Student: The target is a YceI-like lipid/polyisoprenoid-binding protein from Tsukamurella, possibly just one domain of it: MTETRTIDQSSAVLEVHTGVAGRSARLGHRLVLAPGTWRADIGVDGDQPVSIAVTVDARSLEVVSGEGGLTPLSAPERTVATANAQRSLKTKTNPAIEYRSTSVAASENGFRVQGELTICGAVRSCDFALVYEEAEPAPVLATAVPVRQSDFGIKPFSLMMGTLQVADEVTVIARATV

The starting design is a 70-residue minibinder: GVKLEDYFSEEDLEEIKKKYVEGGAKQFVKEVKELIKTASPPLVEFWLLMLDALEEAYIKEYGVSYVLSQ

Predicted structure:
Amino acid sequence: MTETRTIDQSSAVLEVHTGVAGRSARLGHRLVLAPGTWRADIGVDGDQPVSIAVTVDARSLEVVSGEGGLTPLSAPERTVATANAQRSLKTKTNPAIEYRSTSVAASENGFRVQGELTICGAVRSCDFALVYEEAEPAPVLATAVPVRQSDFGIKPFSLMMGTLQVADEVTVIARATV
Amino acid sequence: GVKLEDYFSEEDLEEIKKKYVEGGAKQFVKEVKELIKTASPPLVEFWLLMLDALEEAYIKEYGVSYVLSQ
Repeated sequence: MTETRTIDQSSAVLEVHTGVAGRSARLGHRLVLAPGTWRADIGVDGDQPVSIAVTVDARSLEVVSGEGGLTPLSAPERTVATANAQRSLKTKTNPAIEYRSTSVAASENGFRVQGELTICGAVRSCDFALVYEEAEPAPVLATAVPVRQSDFGIKPFSLMMGTLQVADEVTVIARATV
Repeated sequence: GVKLEDYFSEEDLEEIKKKYVEGGAKQFVKEVKELIKTASPPLVEFWLLMLDALEEAYIKEYGVSYVLSQ
């Protein structure tokens, strides 16, 4: 008998980590963005996860921190960076980012997940490993998934004639308590 | 003070000047104007120094300032 376990922003971590590119990448900040509203529905058969469906409100995505740059990332700069991210993702017309697994298979130290990621109306396969990590009071399952913006028709944010760019590849970080 | 050479090689700066002169001026000026509204003072100083250098190249090429001619 299959049951559904739900995880959301109140009980788990979901973040996007961006890199910097361009001739003067040292001037840019490596950003951490987090959606304010998201949900993962985990289908569980016995104690085994068999499906994963994630829905993210892309309009809730915001810059929560940043590293690097000429000066520390300020609060007004975070607000502007959030607006730029929303514009790049065209969230007014594409308010949902979705993931739907096609398989979840046990591995030696976690699970291997295959599935499809939908961003900006484009659907691409996205496969990743969930790996057990030691943590108190219980282990966590964690993943770091490289995602290329250009695979979804997203032009990475760029300023000043390309001297400041967000790298095309971002890393999606997720961690949840078992 | 902030110095452009601390962040750009001479070759990089010349390439940026070329892009500005060859059609990048409008977007660059727009972006600087928006950035300085929220940027910290050192970052404002950096981009205004950059704008000055790019404008010098523009004036050398066209005989007029892009910024003042708008």

How does it sit?

Tutor: Every structure and binding effect here comes from computation, with nothing measured. The binder's first helix offers D12 and E15 to target R23, while I16 and Y20 meet target T163 and M161. Its second helix gathers F28, E31, V32 and L35 around M160, in a target loop. From the third, L43 reaches target L70, and F46 and W47 reach target L27. This design is our first reference, and any mutant that beats the reference replaces it.

Student: Binder P42, in the third helix, rests against target T71. If the reference acquires P42H, which way would binding move?

Tutor: Probably nowhere; the prediction stays flat. Histidine only grazes T71, and contacts elsewhere are both gained and lost. Proline's fit there seems dispensable, but the reference stays.

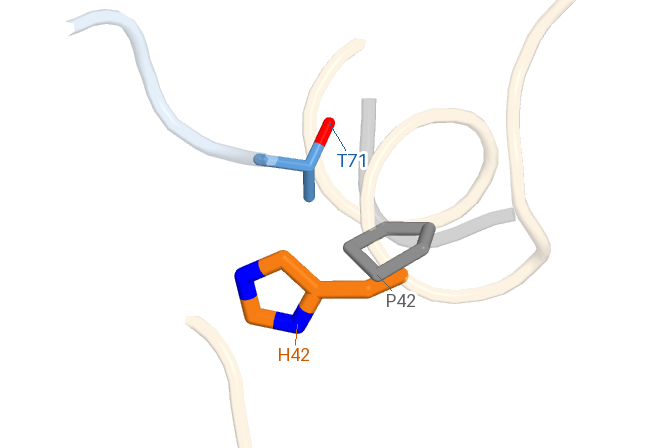
P42H beside target T71, with the old side chain gray, the new one orange and target residues blue. Dashes in these pictures mark polar contacts in a single prediction; the text counts only contacts that most of the models share.

Student: In the same helix, F46 leans on target L27. Is the F46N mutant's binding stronger or weaker?

Tutor: Weaker, by prediction, and it has no reliable pose. A small polar amide presumably cannot cover a leucine as the phenyl ring does.

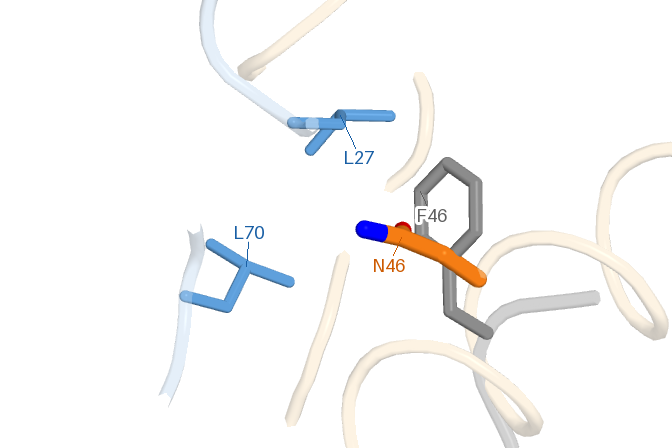
F46N with target L27 and L70.

Student: Binder loop residue Y7 touches target L27 and L70 and has a backbone hydrogen bond to R26. What's Y7E likely to do to binding?

Tutor: Likely enhance it, by a large predicted margin. Glutamate trades those contacts for a salt bridge with target R26, while binder V2 picks up target L70 and W47 gains target S24. Pairing with the positive arginine plausibly drives the gain. This mutant becomes the reference.

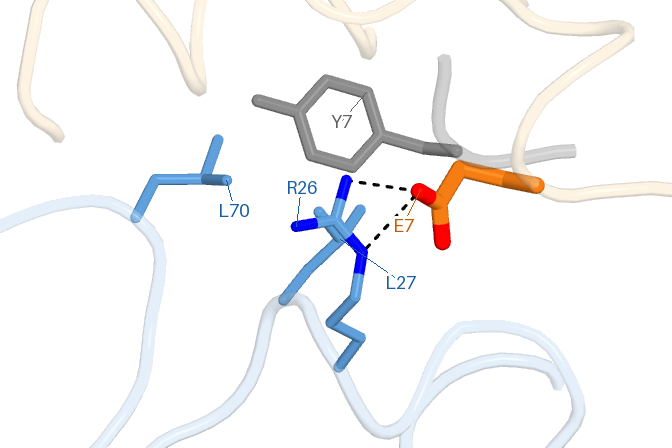
Y7E with target R26, L27 and L70.

Student: Binder E31 lies against target L159 and M160, hydrogen-bonding to the latter's backbone, and third-helix L54 brushes target M161. How does E31V+L54D compare with the reference in affinity?

Tutor: It is predicted to fall far short, with no dependable placement. Valine's side chain cannot make that hydrogen bond, and aspartate might disturb the binder's own packing. Either swap could be responsible.

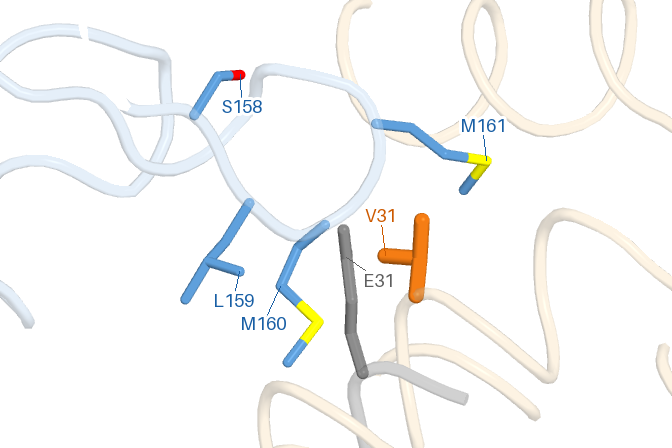
E31V, overlaid on the reference's pose, with target L159, M160 and M161.

Student: Binder E7 and D12 form salt bridges with target R26 and R23, respectively. Suppose the reference takes on E7D+D12K: where would binding go?

Tutor: Sharply downward, the predictions say, and the pose is uncertain. Aspartate may be too short for R26, and lysine may repel R23, but this pair cannot separate those effects.

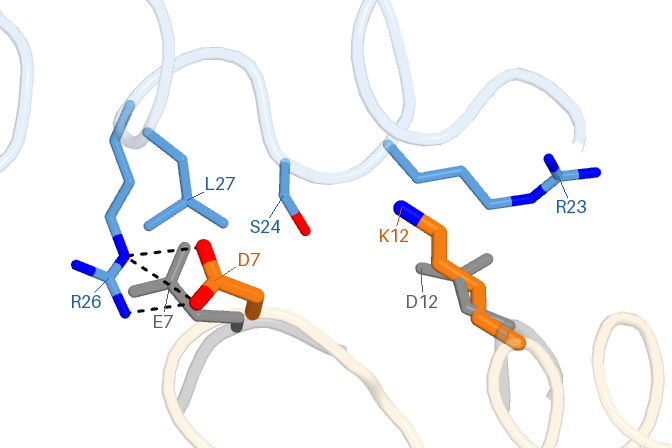
E7D+D12K with target R23, S24, R26 and L27.

Student: First-helix I16 sits against target T163. Stronger or weaker with I16N?

Tutor: Much weaker, as modelled, with no trustworthy pose. Asparagine is similar in size but polar, suggesting that this spot needs a hydrophobic side chain. It also tends to suit helices less well.

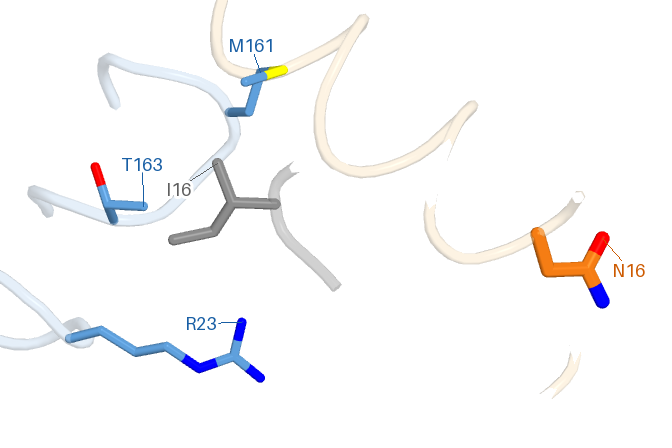
I16N, overlaid on the reference's pose, with target R23, M161 and T163.

Student: Back to binder E31, which holds target L159 and M160. What should I expect from E31F?

Tutor: Expect binding to diminish greatly. No convincing arrangement emerges. Although the nearby target side chains are greasy, the backbone there probably needs a hydrogen-bond partner, which a bulky phenyl ring cannot supply.

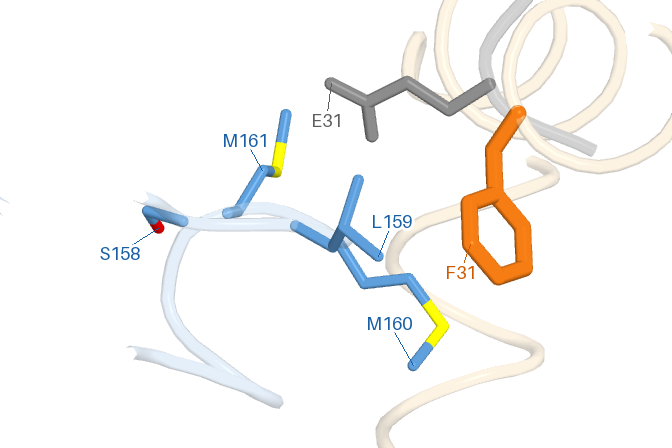
E31F with target S158, L159, M160 and M161.

Student: Binder D12 both touches target R23 and pairs with its charge. How does D12H measure up?

Tutor: Its computed affinity falls far below the reference's. Histidine still touches R23 and hydrogen-bonds to it, but the salt bridge is gone. That points to the negative charge as the valuable feature.

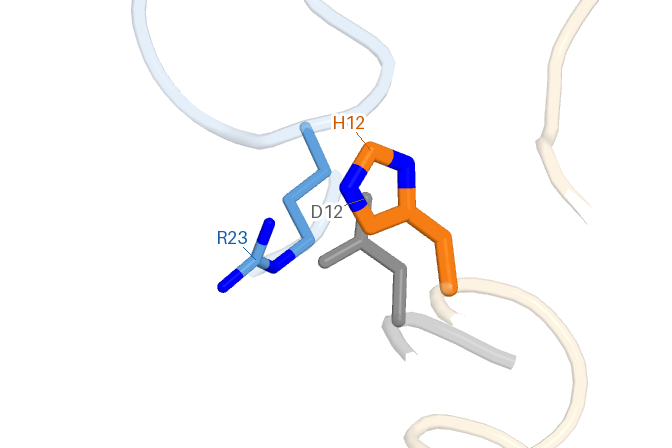
D12H with target R23.

Student: Binder loop residue F8 contacts target R23 and T163, and I16 shares T163. Which direction would F8I+I16D send binding?

Tutor: Steeply downward in the prediction, leaving no settled pose. Losing the ring could loosen the packing, and a charge at position 16 could be costly to bury. The pair alone doesn't apportion the blame.

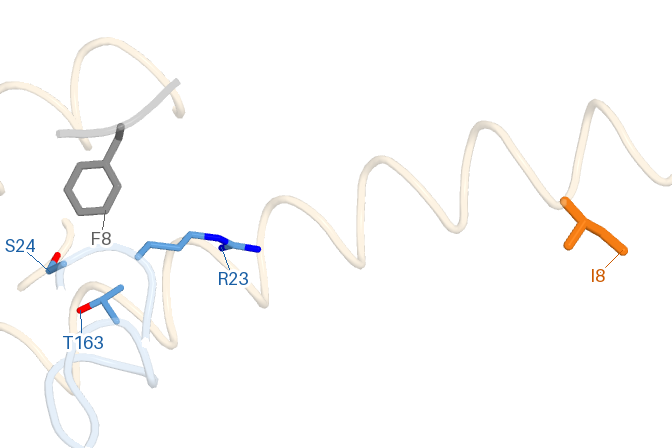
F8I from the double mutant, overlaid on the reference's pose, with target R23, S24 and T163.

Student: Then take F8I alone, replacing that ring beside target R23 and T163. Stronger or weaker?

Tutor: Weaker, though the predicted loss is smaller than the pair's, implying that I16D adds harm. Isoleucine merely skims target R23 and S24, and binder I16 loses T163 as neighboring contacts shift. The ring's reach and broad face probably matter.

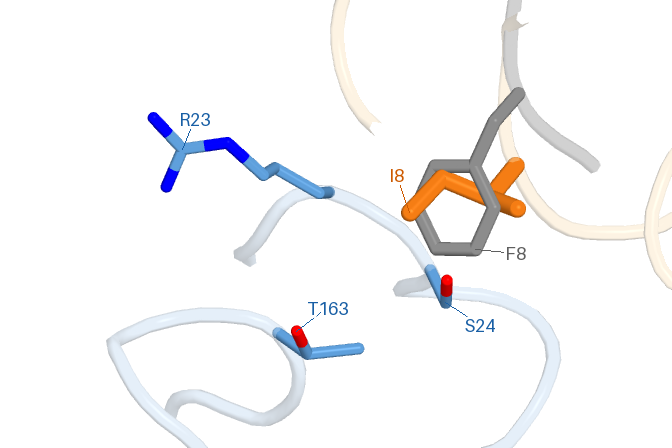
F8I with target R23, S24 and T163.

Student: Binder I16 meets target T163, and E31 meets target L159 and M160. What's I16L+E31D likely to do?

Tutor: Likely improve binding, according to the model. Leucine keeps T163 and adds target M161, while aspartate preserves glutamate's contacts, including the hydrogen bond to M160's backbone. Each retains its chemistry in a shape that may fit better, though neither can be credited alone. Both swaps enter the reference.

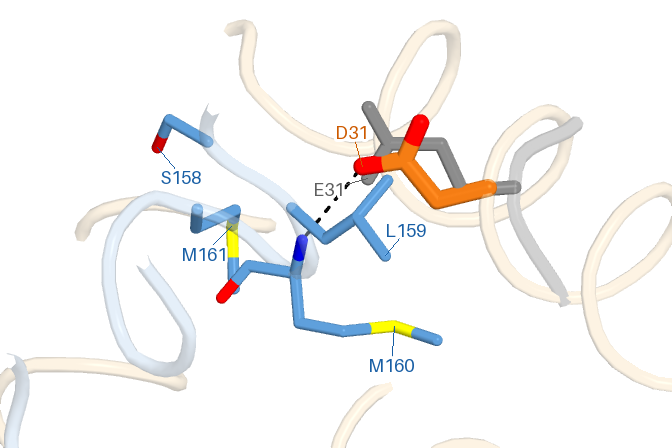
E31D with target S158, L159, M160 and M161.

Student: Binder E7 still pairs with target R26. How does restoring tyrosine, E7Y, compare with this reference?

Tutor: It falls short in predicted affinity. Tyrosine lies along target R26 and L27, and binder D6 gains a backbone hydrogen bond to R26. Apparently these don't repay the loss of the salt bridge and of V2's contact with target L70.

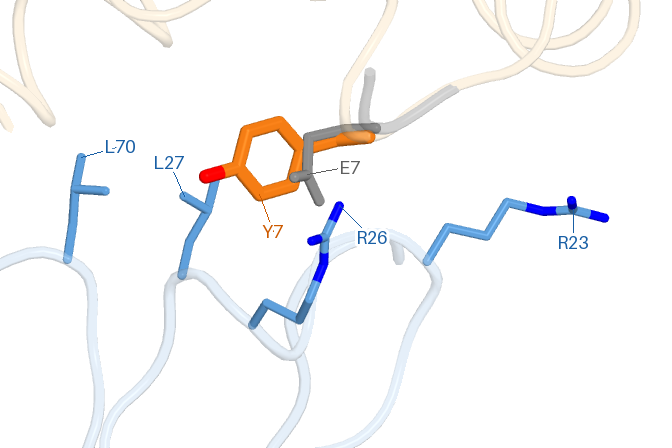
E7Y with target R23, R26, L27 and L70.

Student: Third-helix W47 spans target S24, L27 and M160. If it changes along with that salt-bridging glutamate, in E7Y+W47A, where would binding move?

Tutor: Probably nowhere; it is computed to be about level with the reference, which stays. Tyrosine touches target S24, R26 and L27, while alanine hardly reaches M160. Binder T38 and P42 gain target V80 and L70, but D31 and V32 lose their packing against M160. Since E7Y alone does worse, W47A seems to compensate here, for reasons the contacts don't make clear.

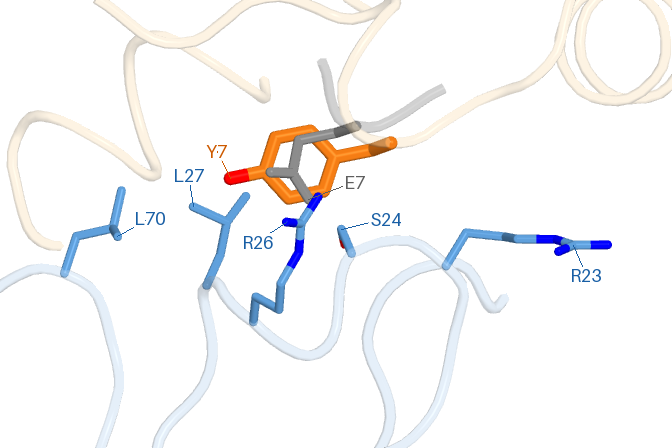
E7Y from the double mutant, with target S24, R26, L27 and L70.

Student: Second-helix T38 touches P76, in a target helix. Is T38Y stronger or weaker?

Tutor: Stronger, by prediction. Tyrosine lies against target E77 and V80 instead, its larger ring plausibly covering more of that helix than threonine can. T38Y joins the reference.

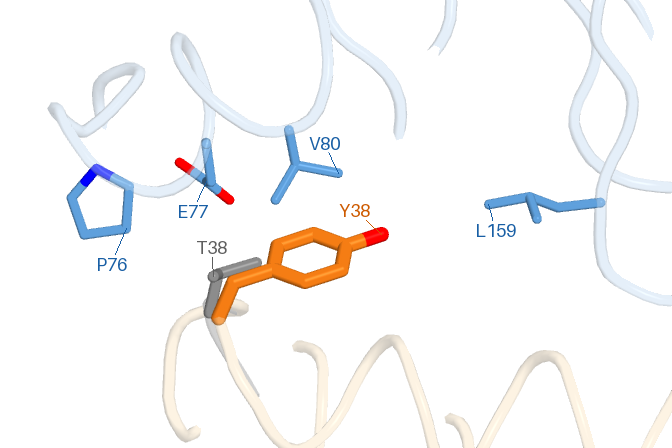
T38Y with target P76, E77 and V80.

Student: Binder F8 rests on target R23 and T163, while D31 touches target L159 and bonds to M160's backbone. What might F8S+D31N do?

Tutor: It is expected to diminish binding greatly, and its placement is unresolved. Serine lacks the ring, whose loss already looks costly in F8I. Asparagine can still hydrogen-bond but has no charge; its share of the loss is unknown.

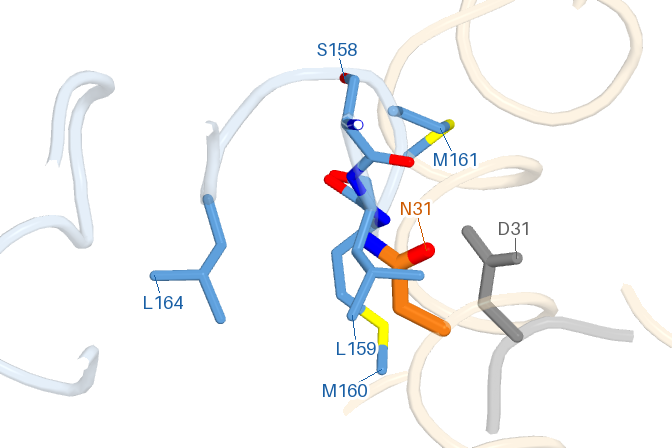
D31N, overlaid on the reference's pose, with target L159, M160 and M161.

Student: Binder F46 covers target L27, and L54 just grazes target M161. How does F46L+L54V compare in affinity?

Tutor: It trails the reference badly in the prediction. Leucine still meets L27, while valine has no lasting target contact. Binder F8 loses target R23 and T163, and V2 loses target L70, although K19 gains target M161. Smaller side chains may shift how the binder sits, but neither swap is isolated.

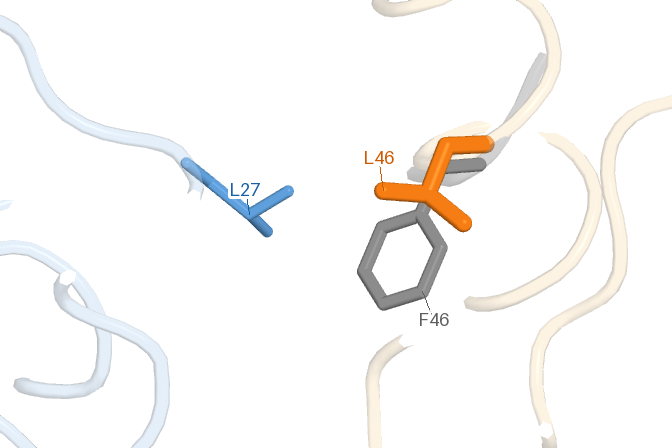
F46L with target L27.

Student: In the binder's loops, S9 makes no consistent target contact and A39 scarcely reaches target E77. With S9E+A39R, which way would binding go?

Tutor: Downward, and by a lot, as modelled. Arginine lies against E77 and forms a salt bridge with it, while the new glutamate still finds no regular partner. The contacts don't explain this loss, and they show that an added salt bridge is no guarantee of a gain.

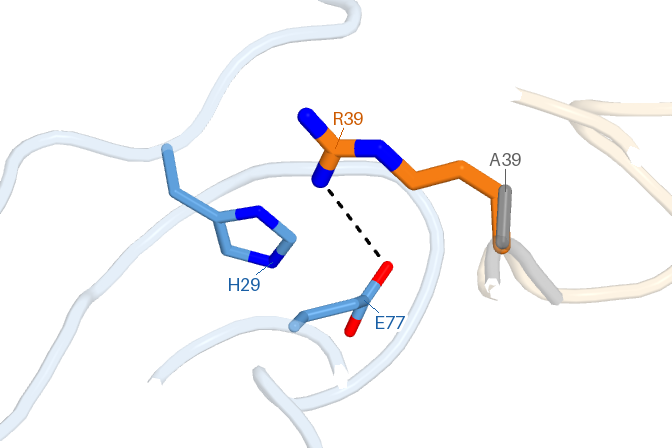
A39R with target H29 and E77.

Student: Which design comes out best overall?

Tutor: The one carrying Y7E+I16L+E31D+T38Y: GVKLEDEFSEEDLEELKKKYVEGGAKQFVKDVKELIKYASPPLVEFWLLMLDALEEAYIKEYGVSYVLSQ

It is predicted to bind far better than the start, and its interface is modelled with confidence.

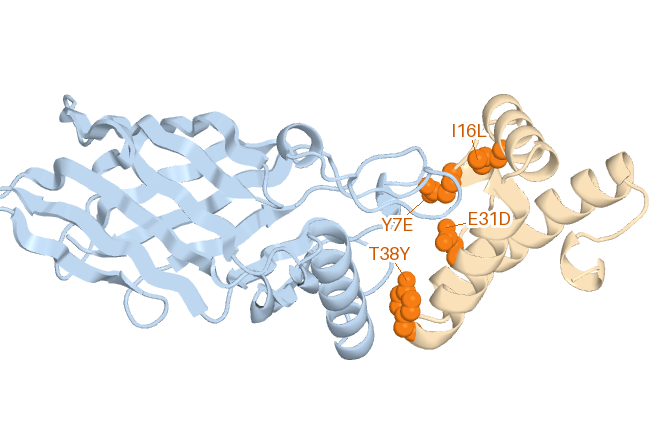
The whole final complex, with the target pale blue, the binder pale orange and side chains that differ from the start as orange spheres.

Student: So what does this target want from a binder?

Tutor: The predictions favor acids facing its two arginines: binder E7 for target R26, and D12 for target R23. They also favor an acid at binder position 31, aspartate in the best design, to hydrogen-bond with the backbone of target M160.

Around those polar anchors, they favor hydrophobic cover. Binder L16, Y20, F28, V32 and L35 line the target loop bearing M160, M161 and T163, though of these only position 16 is varied. Aromatic rings are preferred at binder position 8, against target R23 and T163; at 38, against target E77 and V80; and at 46, against target L27. Binder position 42 tolerates histidine, and W47 appears replaceable, at least alongside Y7.

They argue against removing those acids, making position 16 polar, or shrinking the rings at 8 and 46. Swaps at binder positions 9, 39 and 54 deserve caution too, although their predicted losses come only from double mutants.